Interviewer: One arginine stands out at this site, a positive charge on a helix where the rest of the surface is strands and loops. It belongs to the molybdopterin synthase sulfur carrier subunit from an unclassified gammaproteobacterium, a small protein that carries sulfur for building the molybdenum cofactor. What does a binder do with it? Here are the two sequences.
Target: MIKLVFFASLREELGCGSLEIEFNQPLRLSALIKQLEKKKGNHWGKVLASESVKIAINKEIVVNDELLSDGCEVAFLPPVTGG
Starting binder, a 94-residue minibinder: SEEERREAEEILRKLGEVREGFKRALERFKGARSKKGRELARKARQATDHAASAIVFLREYAREASPEELPYYLEVFERTLEKLEKDLKELEAQ

Predicted starting complex, target first:
């Protein structure tokens, strides 16, 4: 299983604070986002693929399209530019 | 909590110190003629920017964090700090 966590305004915008998905094979972060877009709709894809959103894997911020491991946690952190 | 807020401020302070360390390393390597020296300068500049960005993000996230979110942000940025501290020591050894 891979655990997904959505913080602050992302939680509100998506209507979801956390989600678990099955880990069947190695998966890139970009492929994860595409799967979410297909399963949840284009809004999820647009929000999560935004360059202003930061992503942490196992609580370490990543900048590359990392390969996800079984049992990892992927957190999506909102943009810092507020209103 | 107040203790978690103090922890955030300590991480912010240390990120500032690491940023200044990378800036000093950049000054050391600027004007380098060798390919290795120029690469070290590029790495120092990138790490300076990374530390500066981390400061901005942690400050903003901590300001708006719910009680459940704040400990998570602290752990993320503590790990970021540890990575930058390690990178700085490696760069200073050059």
């Amino acid at each position: 299983m891979i655990k997904l966590v959505f913080f602050a305004s992302l939680r509100e915008e998506l209507g979801c604070g956390s989600l678990e998905i099955e880990f069947n094979q190695p998966l890139r972060l970009s492929a994860l986002i595409k799967q979410l877009e297909k399963k949840k709709g284009n809004h999820w894809g647009k929000v999560l693929a935004s360059e202003s959103v930061k992503i942490a894997i196992n609580k370490e911020i990543v900048v590359n399209d990392e390969l996800l491991s079984d049992g990892c946690e992927v957190a999506f952190l909102p943009p810092v530019t507020g209103g | 909590s107040e203790e978690e807020r103090r922890e955030a401020e300590e991480i912010l302070r240390k990120l500032g110190e690491v940023r200044e360390g990378f800036k000093r390393a950049l000054e050391r390597f600027k004007g380098a003629r060798s390919k290795k020296g120029r690469e070290l300068a590029r790495k120092a500049r990138q790490a300076t920017d990374h530390a500066a960005s981390a400061i901005v993000f942690l400050r903003e996230y901590a300001r708006e964090a719910s009680p459940e979110e704040l400990p998570y942000y602290l752990e993320v940025f503590e790990r970021t700090l540890e990575k930058l501290e390690k990178d700085l020591k490696e760069l200073e050894a050059q």

Designer: That is the target's Arg11, and the binder's Glu69 meets it with a salt bridge while also hydrogen-bonding to the backbone of Ala8. Around it lie greasy target residues such as Phe7, Ile61, Leu77 and Val80, with Lys54, Lys59 and Glu73 adding charge. The binder covers them with its second helix, including Phe57 and Tyr61, and its third, including Tyr72, Tyr73, Val76, Phe77 and Arg79. Both the structures and the rankings here are computer predictions judged at the interface, not laboratory measurements. Each round mutates the parent, meaning the best design so far.

Interviewer: The first round changes two residues on the third helix, Val76 to Asp and Arg79 to Glu. What happens?

Designer: The pair ranks far worse, so the parent stays. In the parent, Val76 rests against the target's Lys59 and Ile61, while Arg79 hydrogen-bonds to the backbone of Asn58 and lies along Lys59. With both mutations the model finds no placement it trusts. Probably a charged Asp suits greasy Ile61 poorly, but the round can't divide the blame.

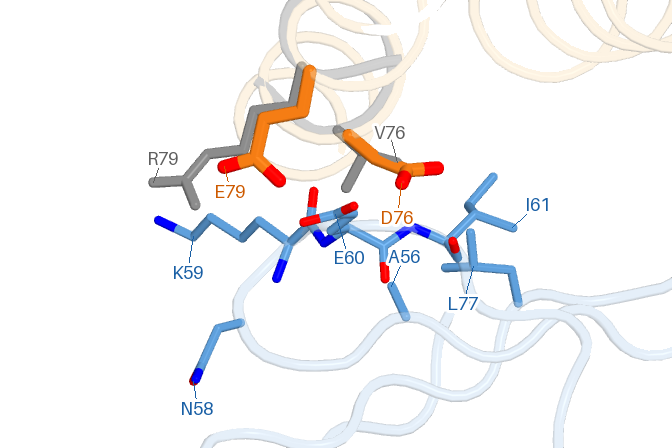
Val76 to Asp and Arg79 to Glu, laid onto the parent's pose: old side chains gray, new ones orange, and target residues including Lys59 and Ile61 blue. Here and below, any dashes link polar atoms that lie close in one sampled model; only those that persist from model to model count as bonds in the text.

Interviewer: Next come Phe57 to Trp on the second helix and Tyr72 to Phe on the third. Is a larger ring useful, and does the tyrosine need its hydroxyl?

Designer: Together they are expected to reduce affinity, and the parent is kept. Phe57 starts out packed on the target's Lys54 and Val80. Tyr72 touches Phe7, Lys59, Glu73 and Ala75, and hydrogen-bonds to Glu73. The variant's pose is too uncertain to read. Phe can't make that hydrogen bond, which may contribute, but the effect of Trp57 isn't separated from it.

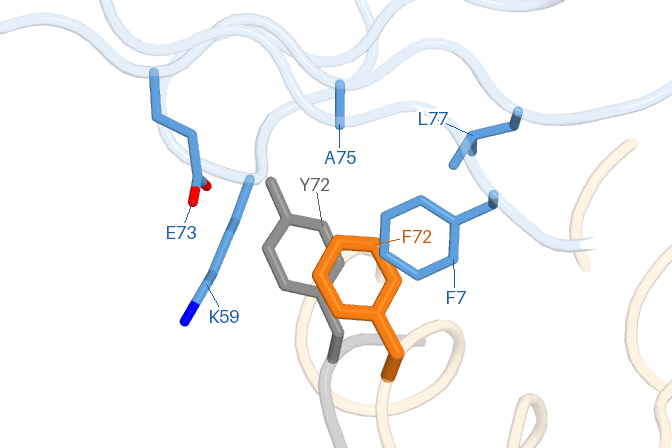
Tyr72 to Phe, near the target's Phe7, Lys59, Glu73 and Ala75.

Interviewer: Position 57 again, now Phe57 to Arg, along with Glu60 to Gly one turn further on. How does that pair fare?

Designer: It ranks better and becomes the new parent. Arg57 still lies against Lys54, despite the like charges, and now hydrogen-bonds to the backbone of the target's Ser52 and Pro78. Gly60 gives up most of Glu60's contact with Val80. Elsewhere, His50 reaches Ile61, Glu64 hydrogen-bonds to Thr81, and Val76 meets Ala56. The new backbone bonds probably help, though the two mutations share the credit.

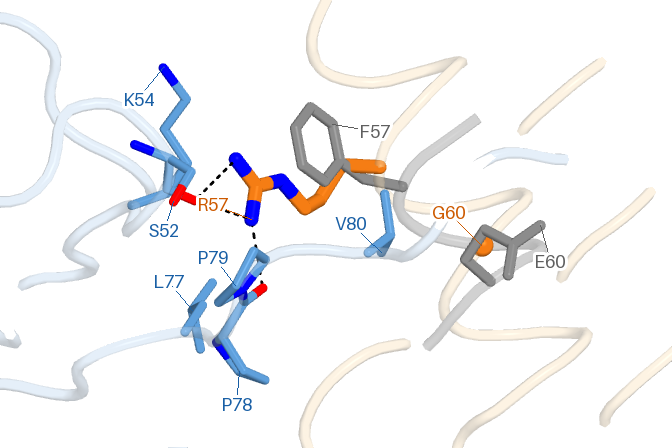
Phe57 to Arg and Glu60 to Gly, beside the target's Ser52, Lys54, Pro78 and Val80.

Interviewer: Arg57 to Lys keeps the positive charge. Is charge all that matters there?

Designer: Apparently not: predicted binding is weaker, and Arg57 stays. Lys57 still packs on the target's Lys54 but loses both backbone hydrogen bonds, to Ser52 and Pro78. Val76 also loses its contact with Ala56. As this mutation stands alone, the likely reading is that arginine's hydrogen bonding, rather than its charge, is what counts.

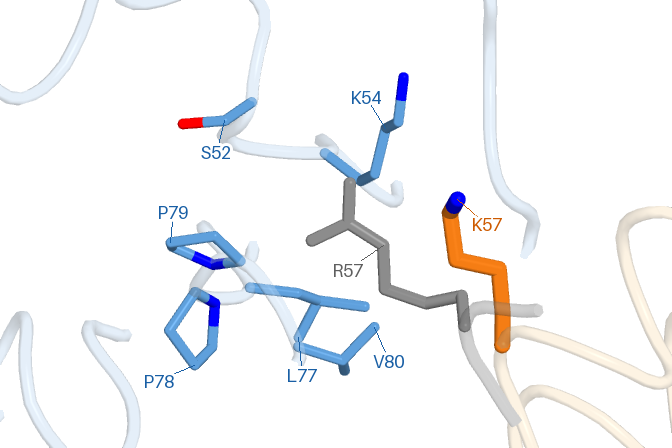
Arg57 to Lys, with the target's Ser52, Lys54 and Pro78.

Interviewer: Towards the end of the third helix, Lys83 to Tyr swaps a charge for an aromatic ring. What does that do?

Designer: Predicted binding is reduced, so the parent is unchanged. Lys83 packs on the target's Glu60, its opposite in charge, whereas Tyr83 hardly makes contact. The binder's Thr80 also drops a hydrogen bond to the backbone of Ile61. Losing a favorable charge pairing is a plausible cause.

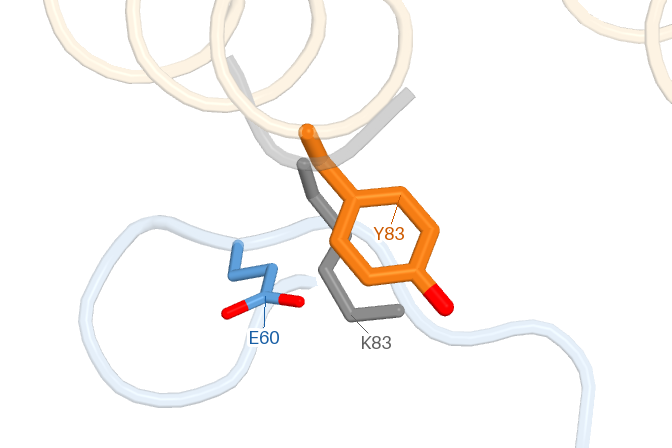
Lys83 to Tyr, near the target's Glu60.

Interviewer: Glu78 to Arg reverses a charge on the same helix. Does it matter?

Designer: This one ranks better and is carried forward. The contacts don't explain why: neither Glu78 nor Arg78 holds on to any target residue, and the one listed change is a loss, the salt bridge between the binder's Glu75 and the target's Lys59. The gain is a prediction without a visible mechanism.

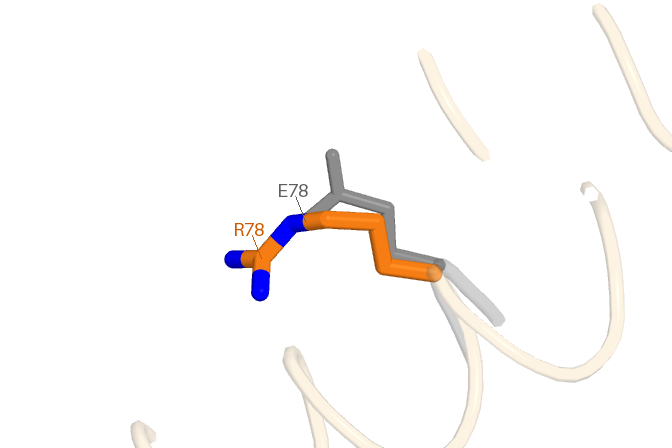
Glu78 to Arg, with no target residue near enough to be drawn.

Interviewer: Two positive residues now become neutral: Arg79 to Thr and Lys83 to Gln. What is the verdict?

Designer: The double mutant ranks worse, and the parent holds. Arg79's hydrogen bond to the backbone of Asn58 disappears, although Thr79 still touches the target's Lys59 and Glu60. Gln83 keeps its contact with Glu60 but not the charge. Tyr61 gains Leu77, and the Glu75 salt bridge with Lys59 returns, yet neither makes up the difference. The lost hydrogen bond and charge may both matter; this round can't weigh them.

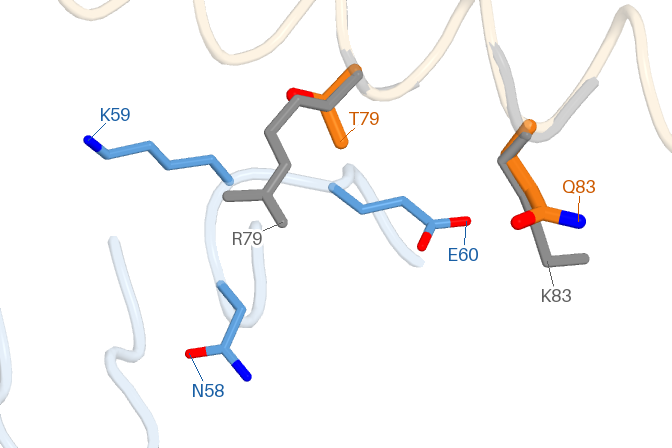
Arg79 to Thr and Lys83 to Gln, facing the target's Asn58, Lys59 and Glu60.

Interviewer: Phe77 to Tyr adds a single hydroxyl in the middle of the third helix. Is it tolerated?

Designer: More than tolerated: it is expected to enhance affinity, and Tyr77 joins the parent. The ring stays packed on the target's Ile61, as Phe77 was, and neighboring Thr80 now touches Ile61 too. No new hydrogen bond appears for the hydroxyl, so that extra packing is the only visible clue.

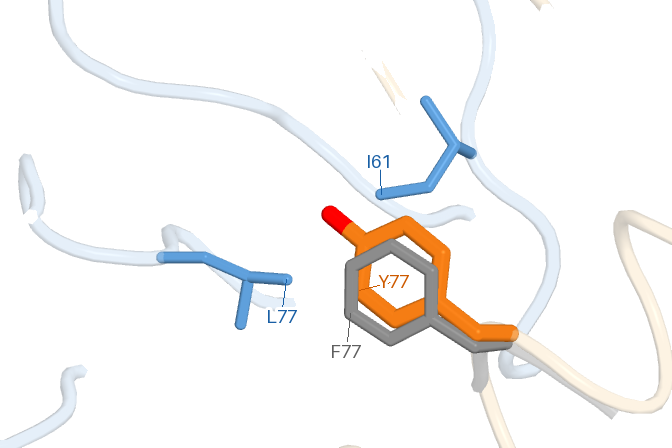
Phe77 to Tyr, against the target's Ile61.

Interviewer: Three at once: His50 to Tyr, Tyr72 to Val and Val76 to Phe. Can the site take that reshuffling of sizes?

Designer: Predicted binding is much weaker, and all three are dropped. In the parent, His50 hydrogen-bonds to the backbone of Ile61 and packs on Ile61 and Val63, Tyr72 bonds to Glu73, and Val76 nestles against Ala56, Lys59 and Ile61. The variant has no dependable pose. Val72 certainly can't replace the tyrosine's hydrogen bond, but the damage can't be assigned to one mutation.

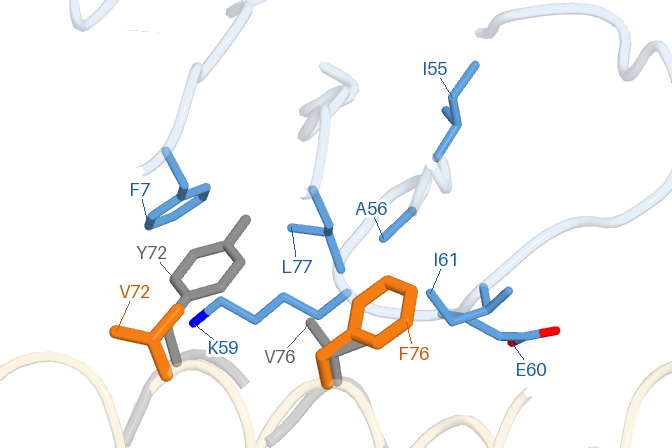
Tyr72 to Val and Val76 to Phe, laid onto the parent's pose near the target's Phe7, Ala56, Lys59 and Ile61.

Interviewer: What about Gly16 to Ala, on the first helix?

Designer: Predicted binding is essentially unchanged, so the parent remains. Position 16 has no lasting contact with the target before or after, which fits the flat result.

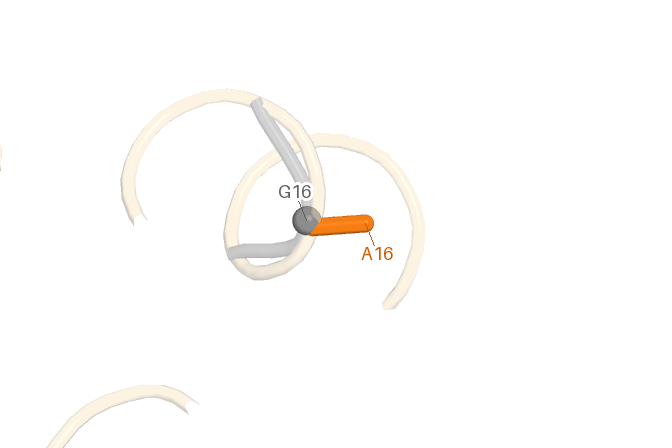
Gly16 to Ala, with no target residue close enough to be drawn.

Interviewer: Back on the second helix, His50 to Asn is paired with Ala54 to Leu. Where does that land?

Designer: Level with the parent, which is retained. Asn50 keeps Val63 but loses Ile61, including the hydrogen bond to its backbone. Leu54, where Ala54 touches nothing, now packs on the target's Lys54 and Ile61. One mutation may be offsetting the other, but that needs the asparagine tested by itself.

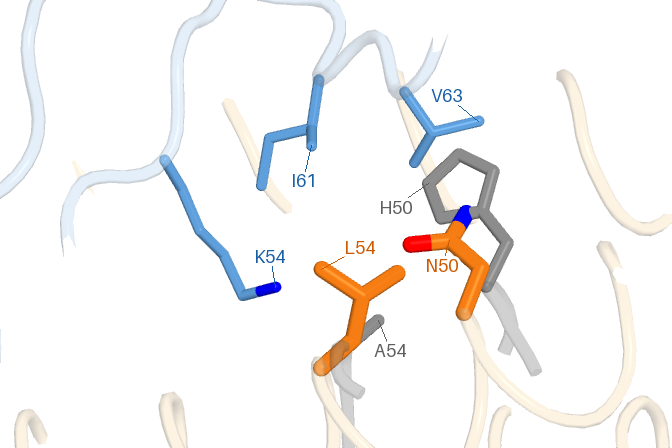
His50 to Asn and Ala54 to Leu, near the target's Lys54, Ile61 and Val63.

Interviewer: Now three polar residues turn into phenylalanine: Tyr61, Glu69 and Tyr73, each to Phe. Does extra grease help?

Designer: No, the triple mutant ranks far worse and is set aside. Phe61 still packs on Pro78 and Val80 but loses the hydrogen bond to the backbone of Pro78. Phe69 gives up both the salt bridge with Arg11 and the hydrogen bond to the backbone of Ala8. Phe73 keeps Phe7 and Leu77 but lets go of Pro78. The lost polar contacts are the likely cause, with no single culprit isolated.

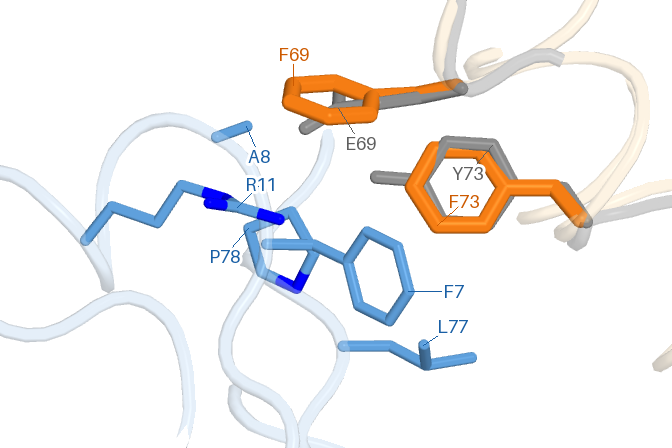
Glu69 to Phe and Tyr73 to Phe, around the target's Phe7, Ala8, Arg11 and Leu77.

Interviewer: And His50 to Asn, alone this time?

Designer: On its own it ranks far worse, and His50 stays. Asn50 loses Ile61 and only grazes Val63. Nearby, Gln46 lets go of the target's Val63 and Asn64, and Ser53 loses its hydrogen bond to Lys54. The shorter asparagine probably can't fill histidine's place. Set beside the earlier pair, this suggests that Leu54 was compensating.

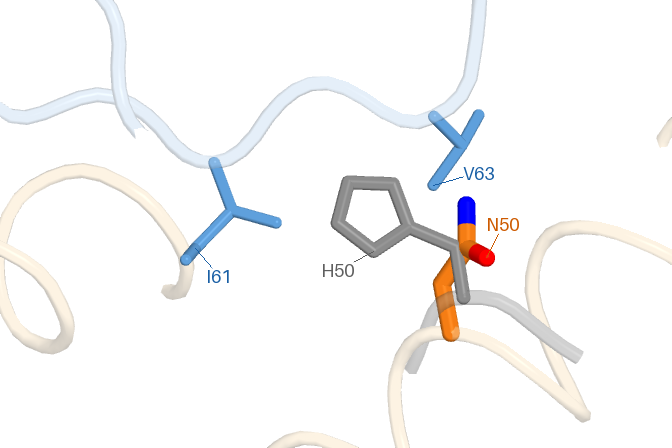
His50 to Asn, with the target's Ile61 and Val63.

Interviewer: Another triple: Glu64 to Leu, Tyr72 to Phe and Val76 to Tyr. How does it compare?

Designer: Much worse than the parent, by prediction, so nothing is kept. Glu64 normally hydrogen-bonds to the target's Thr81, Tyr72 to Glu73, and Val76 fits against Ala56, Lys59 and Ile61. No reliable pose emerges for the mutant. Neither Leu64 nor Phe72 can make the old side-chain hydrogen bond, a likely but unseparated part of the loss.

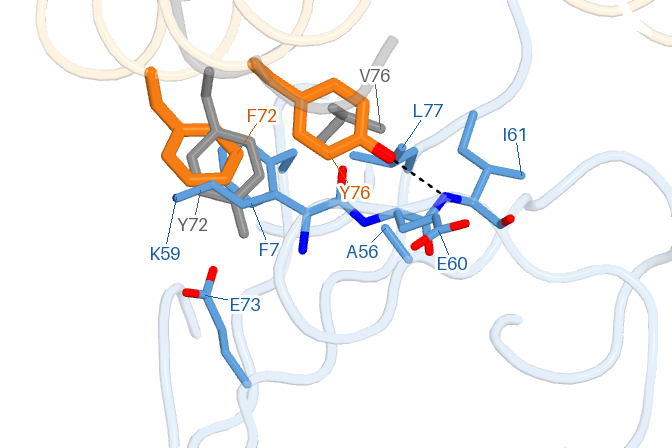
Tyr72 to Phe and Val76 to Tyr, near the target's Phe7, Ala56, Ile61 and Glu73.

Interviewer: Phe22 to Tyr returns to the first helix. Any effect?

Designer: Practically none: it ranks on a par with the parent, which stands. Neither ring has a steady contact with the target.

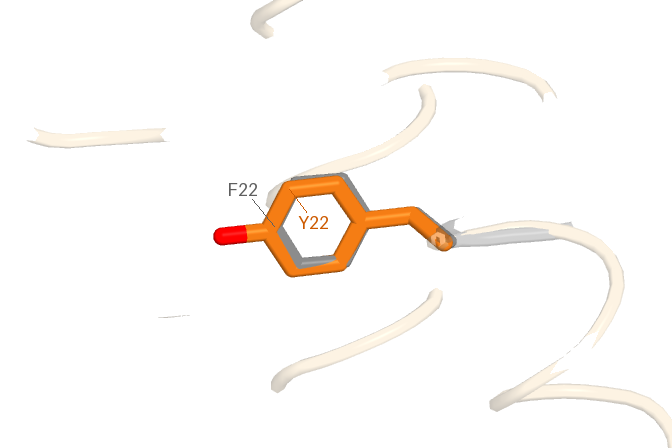
Phe22 to Tyr, with no target residue within drawing distance.

Interviewer: Ala25 to Met, also on that helix, is a bigger change in size. Does that register?

Designer: It doesn't; predicted binding holds steady and the parent is kept. Met25, like Ala25, has no settled target contact, so size there seems to matter little.

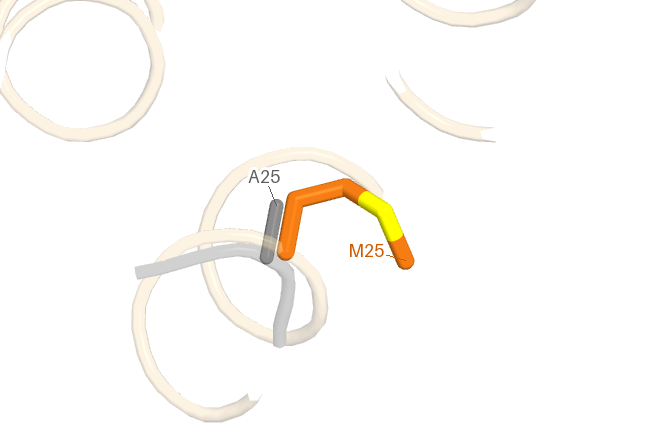
Ala25 to Met, with no target residue near enough to show.

Interviewer: His50 to Asn comes back, now with Glu82 to Arg on the third helix. Does the new partner change the picture?

Designer: The pair is expected to reduce affinity sharply, and the parent survives. Asn50 again loses Ile61 and scarcely meets Val63, while position 82 has no steady contact either way. Hydrogen bonds from Gln46 to Asn64 and from Ser53 to Lys54 vanish, as does Thr80's packing on Ile61. Asn50 alone already does badly, so it probably accounts for much of this.

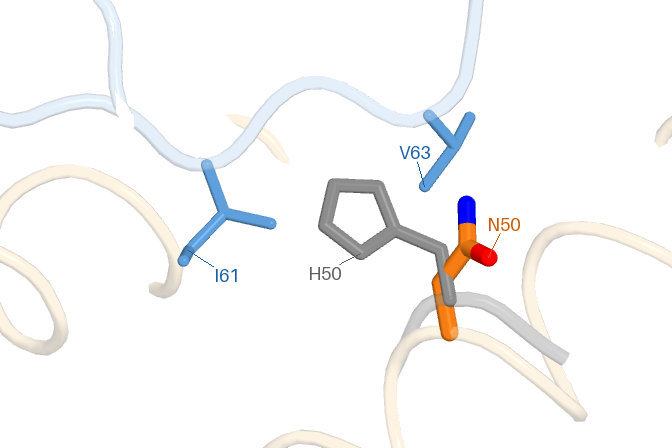
His50 to Asn, beside the target's Ile61 and Val63.

Interviewer: Glu17 to Lys, Ala54 to Leu and Tyr77 to Phe go in together. What do they do?

Designer: The trio ranks better and becomes the parent. Leu54 gains a greasy contact with the target's Ile61, probably a helpful one. Phe77 packs on Ile61 just as Tyr77 did, and Lys17 touches nothing steadily. Arg79 loses its hydrogen bond to the backbone of Asn58, but the trio still comes out ahead. How much each mutation contributes is unknown.

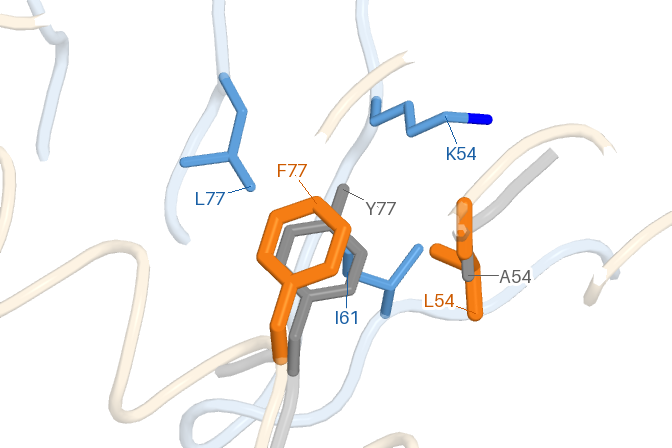
Ala54 to Leu and Tyr77 to Phe, near the target's Lys54 and Ile61.

Interviewer: So which design finishes on top?

Designer: That last one, which is predicted to bind far more strongly than the starting design. Against the start it carries Glu17 to Lys, Ala54 to Leu, Phe57 to Arg, Glu60 to Gly and Glu78 to Arg; position 77 is back to Phe.
Final binder: SEEERREAEEILRKLGKVREGFKRALERFKGARSKKGRELARKARQATDHAASLIVRLRGYAREASPEELPYYLEVFRRTLEKLEKDLKELEAQ

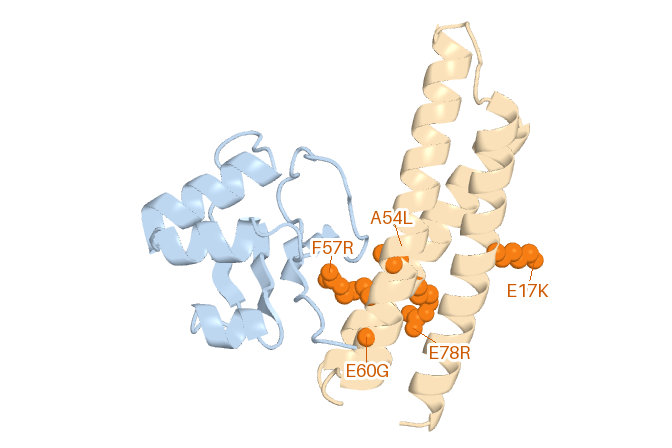
The whole final complex, target pale blue and binder pale orange, with the side chains that differ from the start as orange spheres.

Interviewer: What, then, does this target want from a binder?

Designer: The predictions favor a greasy core edged with specific polar contacts. Around the target's Ile61, they favor Leu at 54 and an aromatic at 77, where Phe and Tyr both serve. His50 is worth keeping: Asn there does badly unless Leu54 accompanies it. At 57, Arg beats Lys, apparently by bonding to the backbone of Ser52 and Pro78.

Some advice is less certain because the mutations came in groups. It looks wise to keep Glu69 for Arg11 and Ala8, Tyr61 for Pro78, Tyr72 for Glu73, and Glu64 for Thr81. Val76 seems to want a modest, greasy side chain, since every set containing Asp, Phe or Tyr there falls far behind. Positive charge at 83 suits the target's Glu60. Arg79 is a reasonable default, though its hydrogen bond isn't essential in the final design.

What to avoid is trading those polar partners for plain grease, or spending effort on positions 16, 22 and 25, which sit away from the target and change nothing. Arg78 is the caution: it helps in the predictions, and the contacts don't say why.